The target is methylated-DNA--protein-cysteine methyltransferase.

Target sequence: MGIAEDDGQIAHVFFEKDSPSVGDEDGEAPVLQEAFQQLNAYFQGRLKTFSLPLCLKGTVFQHKVWQATLQCPYGRTTTYKDLAVYINNPKASRAVGLALNKNPLPIFIPCHRVLGRYGDLTGYRGGLALKETLLQWERGKYS

Starting minibinder sequence: MNKEFRKEMEESIEELRKRGASEKYLRFARRQFERMIRENEKTFSKKEIKIMIELYYFVFLQFL

Here is the predicted structure of the unmutated complex.
Amino acid sequence: MGIAEDDGQIAHVFFEKDSPSVGDEDGEAPVLQEAFQQLNAYFQGRLKTFSLPLCLKGTVFQHKVWQATLQCPYGRTTTYKDLAVYINNPKASRAVGLALNKNPLPIFIPCHRVLGRYGDLTGYRGGLALKETLLQWERGKYS
Amino acid sequence: MNKEFRKEMEESIEELRKRGASEKYLRFARRQFERMIRENEKTFSKKEIKIMIELYYFVFLQFL
């Protein structure tokens, strides 16, 4: 499937995120304000799925990986291999890892939920300690 | 606000400035940190609030 599919969903994904900001100059764009409102709700346990109108630039393969990653629910994990199978490219586990390393919005696109086959933390843009912290937070209740 | 949280928030703000954040972005970031701490400090432990500060900083870096 190419980037410019006739399915309107793909065309809308390339909606520019750095285009019109109607927000207060002091407060940044409204989408940024909404992002942090949702992030606060996420930490409070009131939000499990982010709903931000983000248009991210990337290759068709990257978008497939990021969209598939969004399907991994809060508090659950998947593997690079299972994700590759999910996008109908079962031999692409390494390429999936590279696409996740290019994730422009960690946490909102939950690449911290993607592990190696044996639960190993192989990479994360914010570092492995942060990845582990996010996983522990989502699995709950280690105070 | 707890003085440790203010210290960590200010360190994060200064680090964002060093990485090229505008003063407008820094004012926004400060408001978001302060709101998060205020809304959560009576519900969550000190350790949890510090984690939230680190995660907010990480997210501010992504939008920078």

All structures and binding effects described here are computed predictions, not laboratory measurements.

The binder's Ile51, on its third helix, rests against the target's Trp137. How does I51F affect the thermodynamic favorability of binding? It is predicted to go down, so the starting design remains the template, the best design so far and the basis for the next variant. Phe51 meets the target's Leu130 instead, suggesting that the ring cannot settle where isoleucine does.

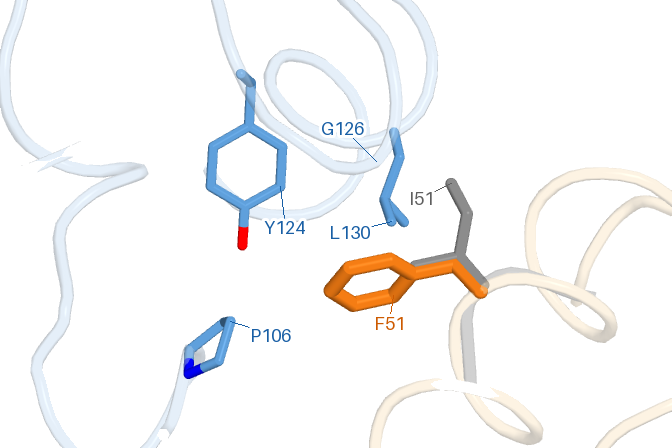
I51F near the target's Pro106, Tyr124 and Leu130, with the old side chain gray, the new one orange and target residues blue. The close-ups each come from a single predicted structure, whose polar contacts are dashed; some don't hold up in repeat predictions, and the text doesn't count them.

The binder's Phe63, late in the third helix, lies among the target's Leu32, Ala35, Phe36, Leu105 and Phe108. What's the binding verdict on F63W? Unfavorable: predicted binding is weaker, and the edit is dropped. Trp63 keeps Leu32 and Leu105 and reaches the target's Val31, but loses the rest. Its double ring is probably too bulky for this hydrophobic patch.

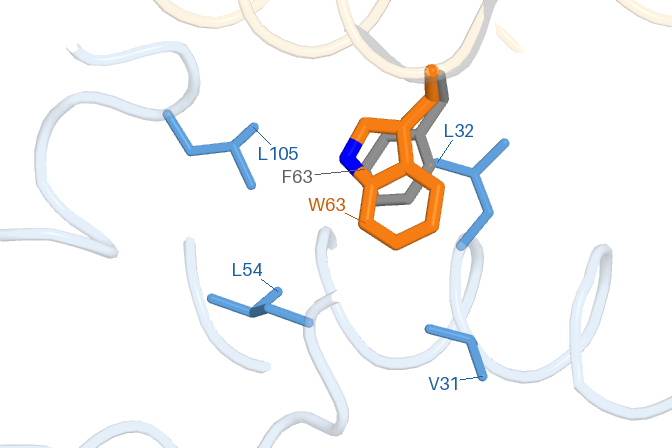
F63W with the target's Val31, Leu32 and Leu105.

Lys24, on the binder's second helix, forms a salt bridge with the target's Glu25. Can you tell how binding shifts, if at all, with K24R? It shows no real shift in the prediction, and lysine stays. Arginine keeps the positive charge but only grazes the target's Glu25 and Glu28, so the original bridge may contribute little.

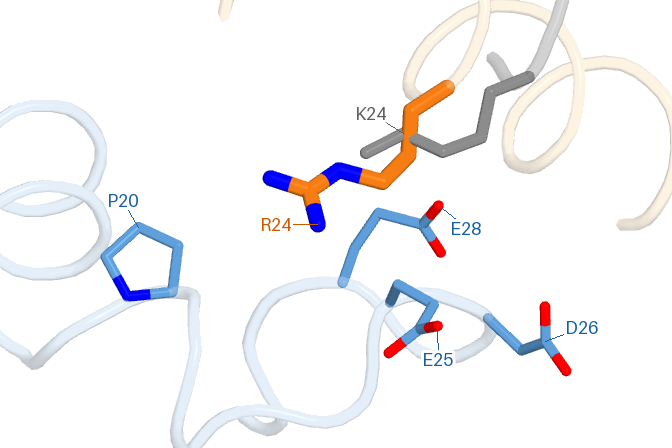
K24R with the target's Glu25, Asp26 and Glu28.

Gln62, on the binder's third helix, leans on Pro106 in a target loop. Would you expect Q62S to loosen the binder's hold? No, the modelled hold tightens, and this variant becomes the template. Serine still touches Pro106, while the binder's Lys47 and Ile51 gain the target's Tyr142, and its Glu54 gains the target's Leu130. A shorter side chain may let the whole helix sit closer.

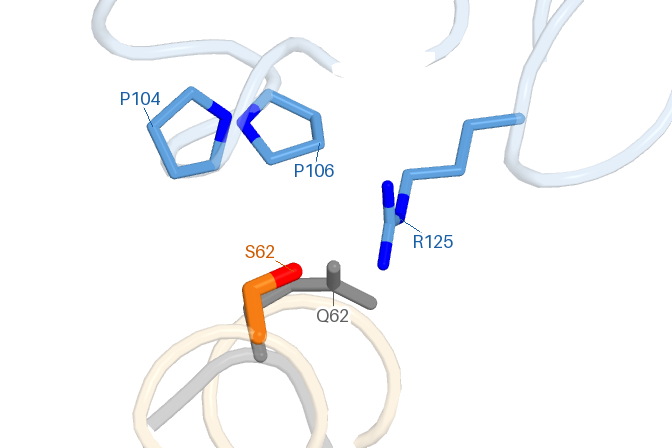
Q62S with the target's Pro104, Pro106 and Arg125.

The binder's Glu54, also on the third helix, now lies against the target's Leu130. What does E54Q do to the favorability of binding? It is predicted to be essentially unaffected, so the template stands. Gln54 only brushes Leu130, and the binder's Lys24 gains a hydrogen bond to the backbone of the target's Asp24. The charge at position 54 seems unimportant.

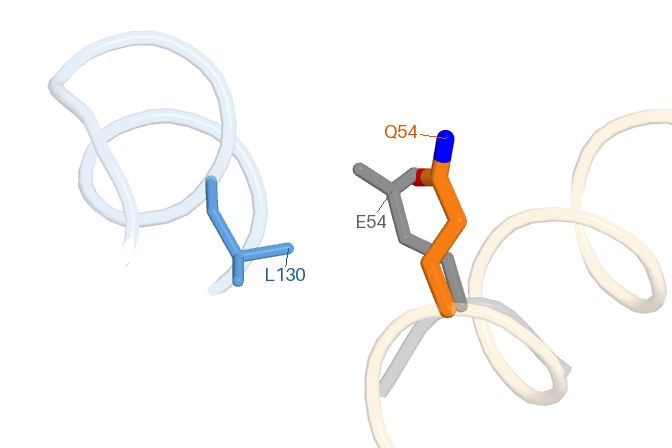
E54Q beside the target's Leu130.

The binder's Glu39, on the second helix, hydrogen-bonds to the target's Asn40, while its Ile51 touches the target's Thr133, Trp137 and Tyr142. What's the verdict on E39Q with I51L? Unfavorable: computed binding is weaker, and neither edit is kept. Gln39 preserves the hydrogen bond, but Leu51 trades isoleucine's partners for the target's Ala129. Leucine's different branching may be responsible, though the pair does not isolate it.

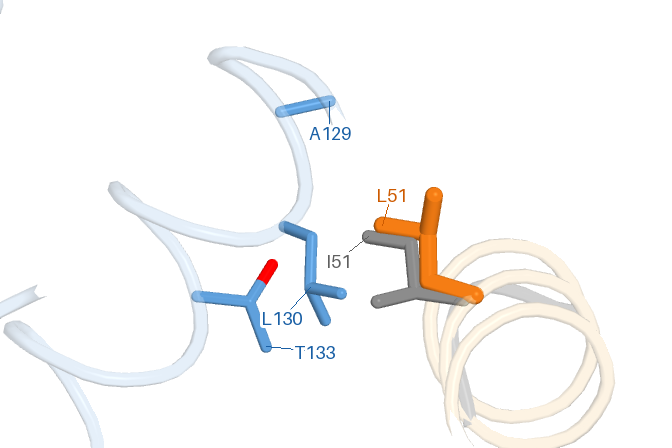
I51L with the target's Ala129, Leu130 and Thr133.

Phe28, on the binder's second helix, covers Leu32, Gln33 and Phe36 on a target helix. How does binding shift, if at all, with F28V? It shifts sharply downward in the prediction, so phenylalanine stays. Val28 touches only the target's Glu28, and the binder changes position. Valine is probably too short to span a surface that helps anchor the binder.

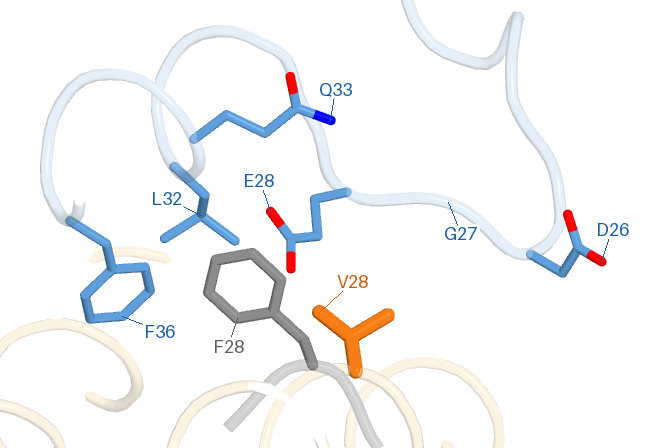
F28V with the target's Glu28, Leu32, Gln33 and Phe36.

Tyr56, on the binder's third helix, nestles against the target's Phe36, Leu39 and Phe43. Would you expect Y56V to loosen the hold? Yes, it is predicted to loosen, and the edit is discarded. Val56 retains only Phe43. The binder's Met36 also reaches that ring now, but apparently cannot make up for tyrosine's broad aromatic face.

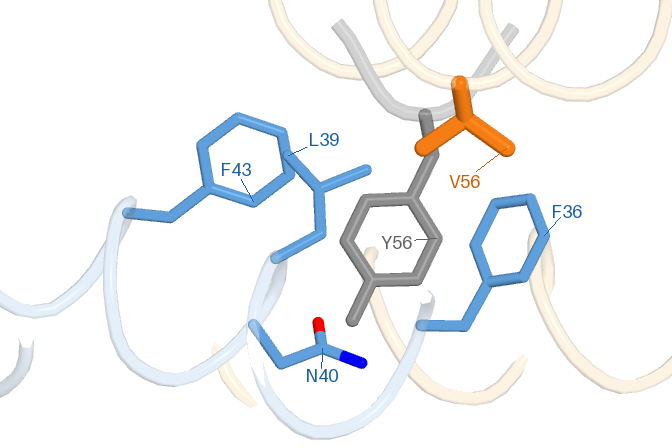
Y56V with the target's Phe36, Leu39 and Phe43.

Next door, the binder's Leu55 sits among the target's Phe43, Leu130 and Leu134. How is the favorability of binding affected by L55Y? It falls steeply in the prediction, and the template is unchanged. Tyr55 hydrogen-bonds to the backbone of the target's Pro106, but leaves Phe43 and Leu134, and the binder moves. Accommodating a long ring with a polar tip likely costs more than the new bond returns.

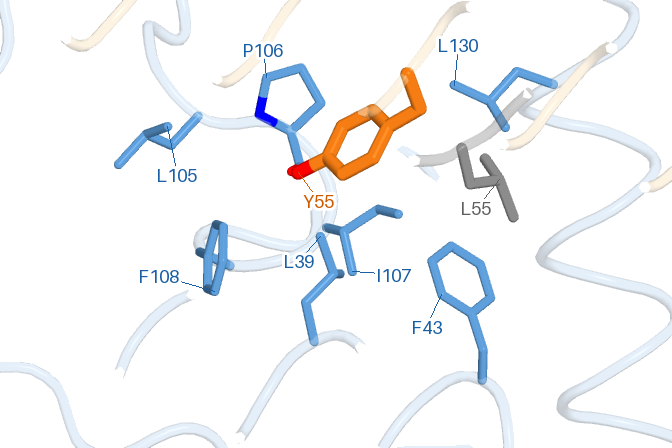
L55Y with the target's Leu39, Phe43, Pro106, Ile107 and Leu130.

The binder's Phe28 still covers the target's Leu32, Gln33 and Phe36, and its Leu55 meets the target's Phe43, Leu130 and Leu134. What's the verdict on F28Y with L55F? Unfavorable: modelled binding weakens, and both are dropped. Tyr28 keeps only Leu32, whereas Phe55 keeps leucine's partners and adds the target's Ile107 and Tyr124. Lost packing at 28, crowding at 55, or both could be the cause.

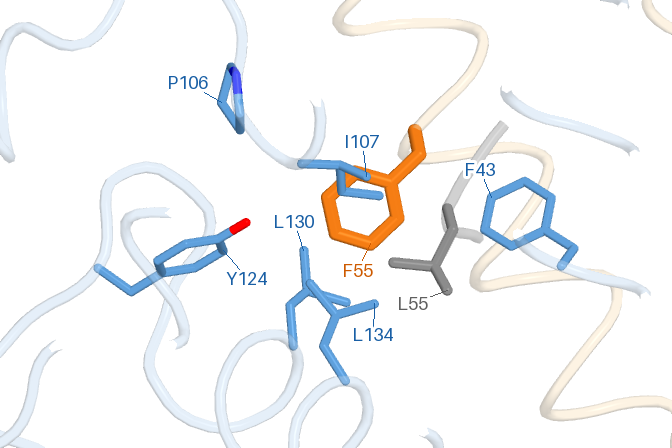
L55F with the target's Phe43, Ile107, Tyr124, Leu130 and Leu134.

Return to the binder's Phe63, surrounded by the target's Leu32, Ala35, Phe36, Leu105 and Phe108. Can you say how binding shifts, if at all, with F63Y? The predicted shift is far downward, and the edit is rejected. Tyr63 holds on to Leu32 alone. The added hydroxyl probably finds no partner in this oily patch, making the ring costly to bury.

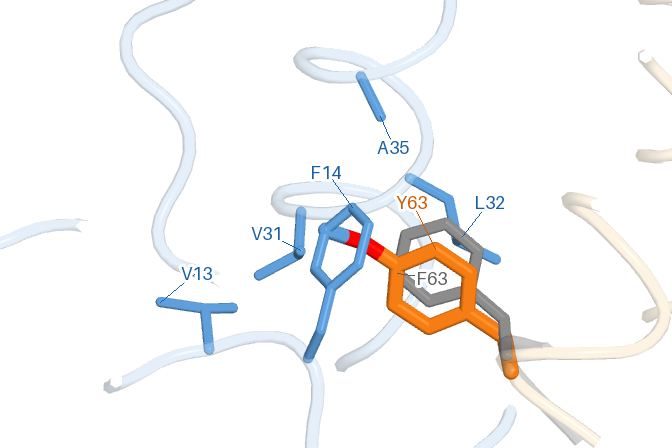
F63Y with the target's Phe14, Val31, Leu32 and Ala35.

With the binder's Phe63 in that same hydrophobic patch, would you expect F63L to loosen the hold? No, the computed hold tightens, and Leu63 joins Ser62 in the template. It contacts the target's Phe14 and Phe36. The shorter list of partners does not explain the gain, but a compact nonpolar side chain may fit with less strain than any of the rings.

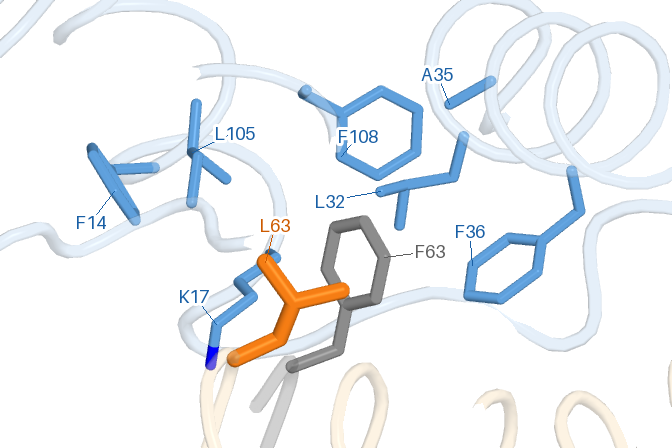
F63L with the target's Phe14, Leu32, Phe36 and Leu105.

Gln32, on the binder's second helix, rests on the target's Phe36. What happens to the favorability of binding with Q32Y? It is predicted to go down, so glutamine stays. Tyr32 keeps Phe36 and hydrogen-bonds to the target's Glu28, but the binder's Phe28 loses the target's Gln33. The new ring may disturb this neighbor one helical turn away.

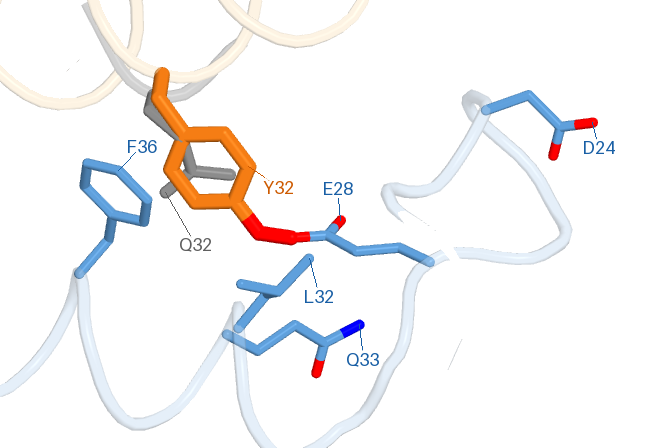
Q32Y with the target's Glu28, Gln33 and Phe36.

On the third helix, the binder's Lys47 skims the target's Tyr142, and its Leu55 contacts the target's Phe43, Ile107, Leu130 and Leu134. What's the verdict on K47E with L55V? Favorable: predicted binding is stronger, and both enter the template. Glu47 still only skims Tyr142, while Val55 keeps just Phe43 and Ile107. The contacts offer no clear explanation; reduced bulk, reversed charge or both might help.

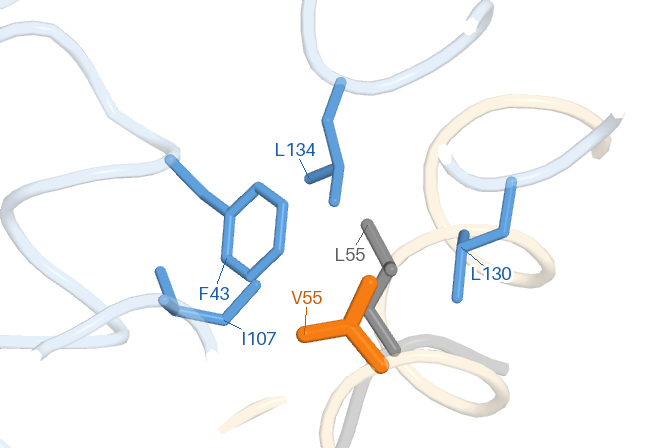
L55V with the target's Phe43, Ile107, Leu130 and Leu134.

The binder's Glu47 grazes the target's Tyr142, while its Tyr56 touches the target's Phe36, Leu39 and Phe43 and hydrogen-bonds to the Phe36 backbone. How does binding shift, if at all, with E47N and Y56L? It shifts downward in the model, and neither is kept. Asn47 remains marginal, while Leu56 retains only Phe36, without the hydrogen bond. Losing tyrosine is the likelier cause, given Y56V, though the two edits are not separated here.

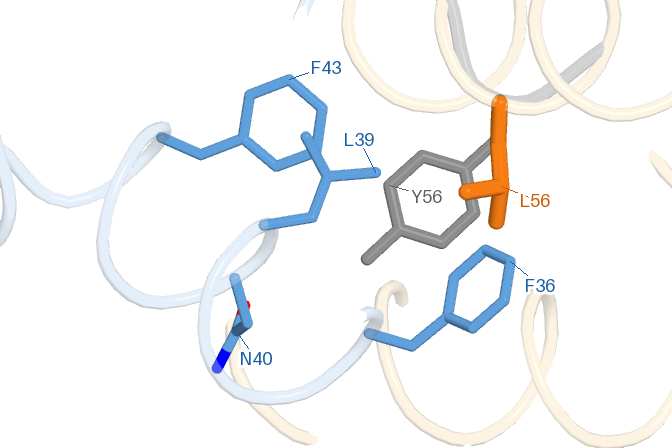
Y56L with the target's Phe36, Leu39 and Phe43.

Arg27, on the binder's second helix, makes no lasting contact with the target. Would you expect R27Q to loosen the hold? No, the predicted hold is about the same, and arginine stays. Gln27 does not engage the target either, which probably explains why removing the charge matters so little.

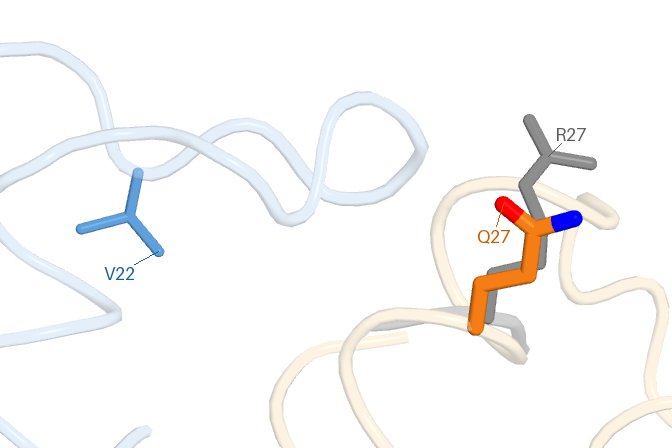
R27Q with the target's Val22.

In the current template, the binder's Glu54 still rests against the target's Leu130. How does E54Q affect the favorability of binding in this setting? It is essentially unaffected in the prediction, and glutamate stays. Gln54 keeps Leu130, and the binder's Glu47 gains a hydrogen bond to the target's Tyr142 without evident benefit. Either of these similarly shaped side chains seems to serve.

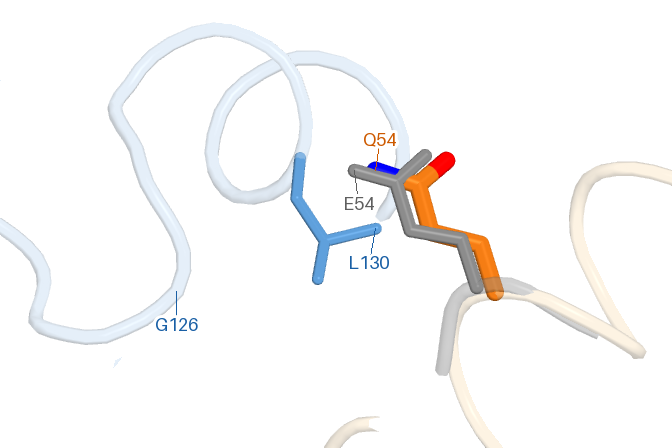
E54Q with the target's Gly126 and Leu130.

The best design overall carries K47E, L55V, Q62S and F63L. It is predicted to bind far better than the start, and its interface is modelled with confidence.

Final sequence: MNKEFRKEMEESIEELRKRGASEKYLRFARRQFERMIRENEKTFSKEEIKIMIEVYYFVFLSLL

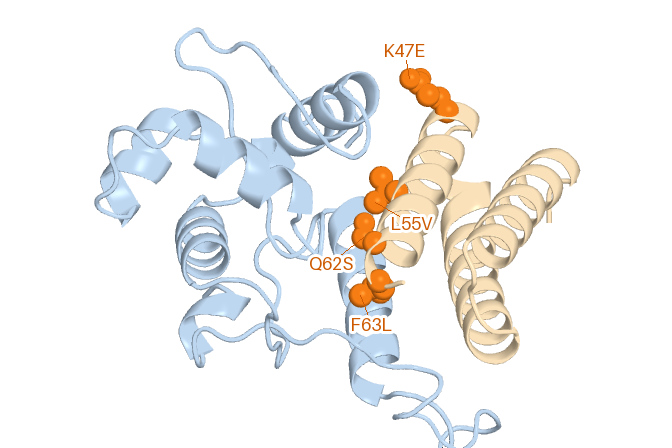
The final complex, with the target pale blue, the binder pale orange and the side chains changed by K47E, L55V, Q62S and F63L as orange spheres.

What, then, does this target want from a binder? The predictions favor broad hydrophobic coverage of the target helix bearing Leu32, Phe36, Leu39 and Phe43, with phenylalanine at binder position 28 and tyrosine at 56. They also favor isoleucine at 51, which joins the binder's Phe44 and Met52 around the target's Trp137.

Further along the binder's third helix, they favor compact side chains: leucine at 63, valine at 55 (tested only alongside Glu47), and serine at 62, which in the final model touches the target's Pro106 and hydrogen-bonds to its Arg125. Binder positions 24, 27 and 54 tolerate the polar replacements tried.

The predictions argue against shrinking the rings at binder positions 28 and 56, introducing rings at 32, 51 or 55, and placing tryptophan or especially tyrosine at 63. On this surface, a new hydrogen bond appears to be poor compensation for disturbed hydrophobic packing.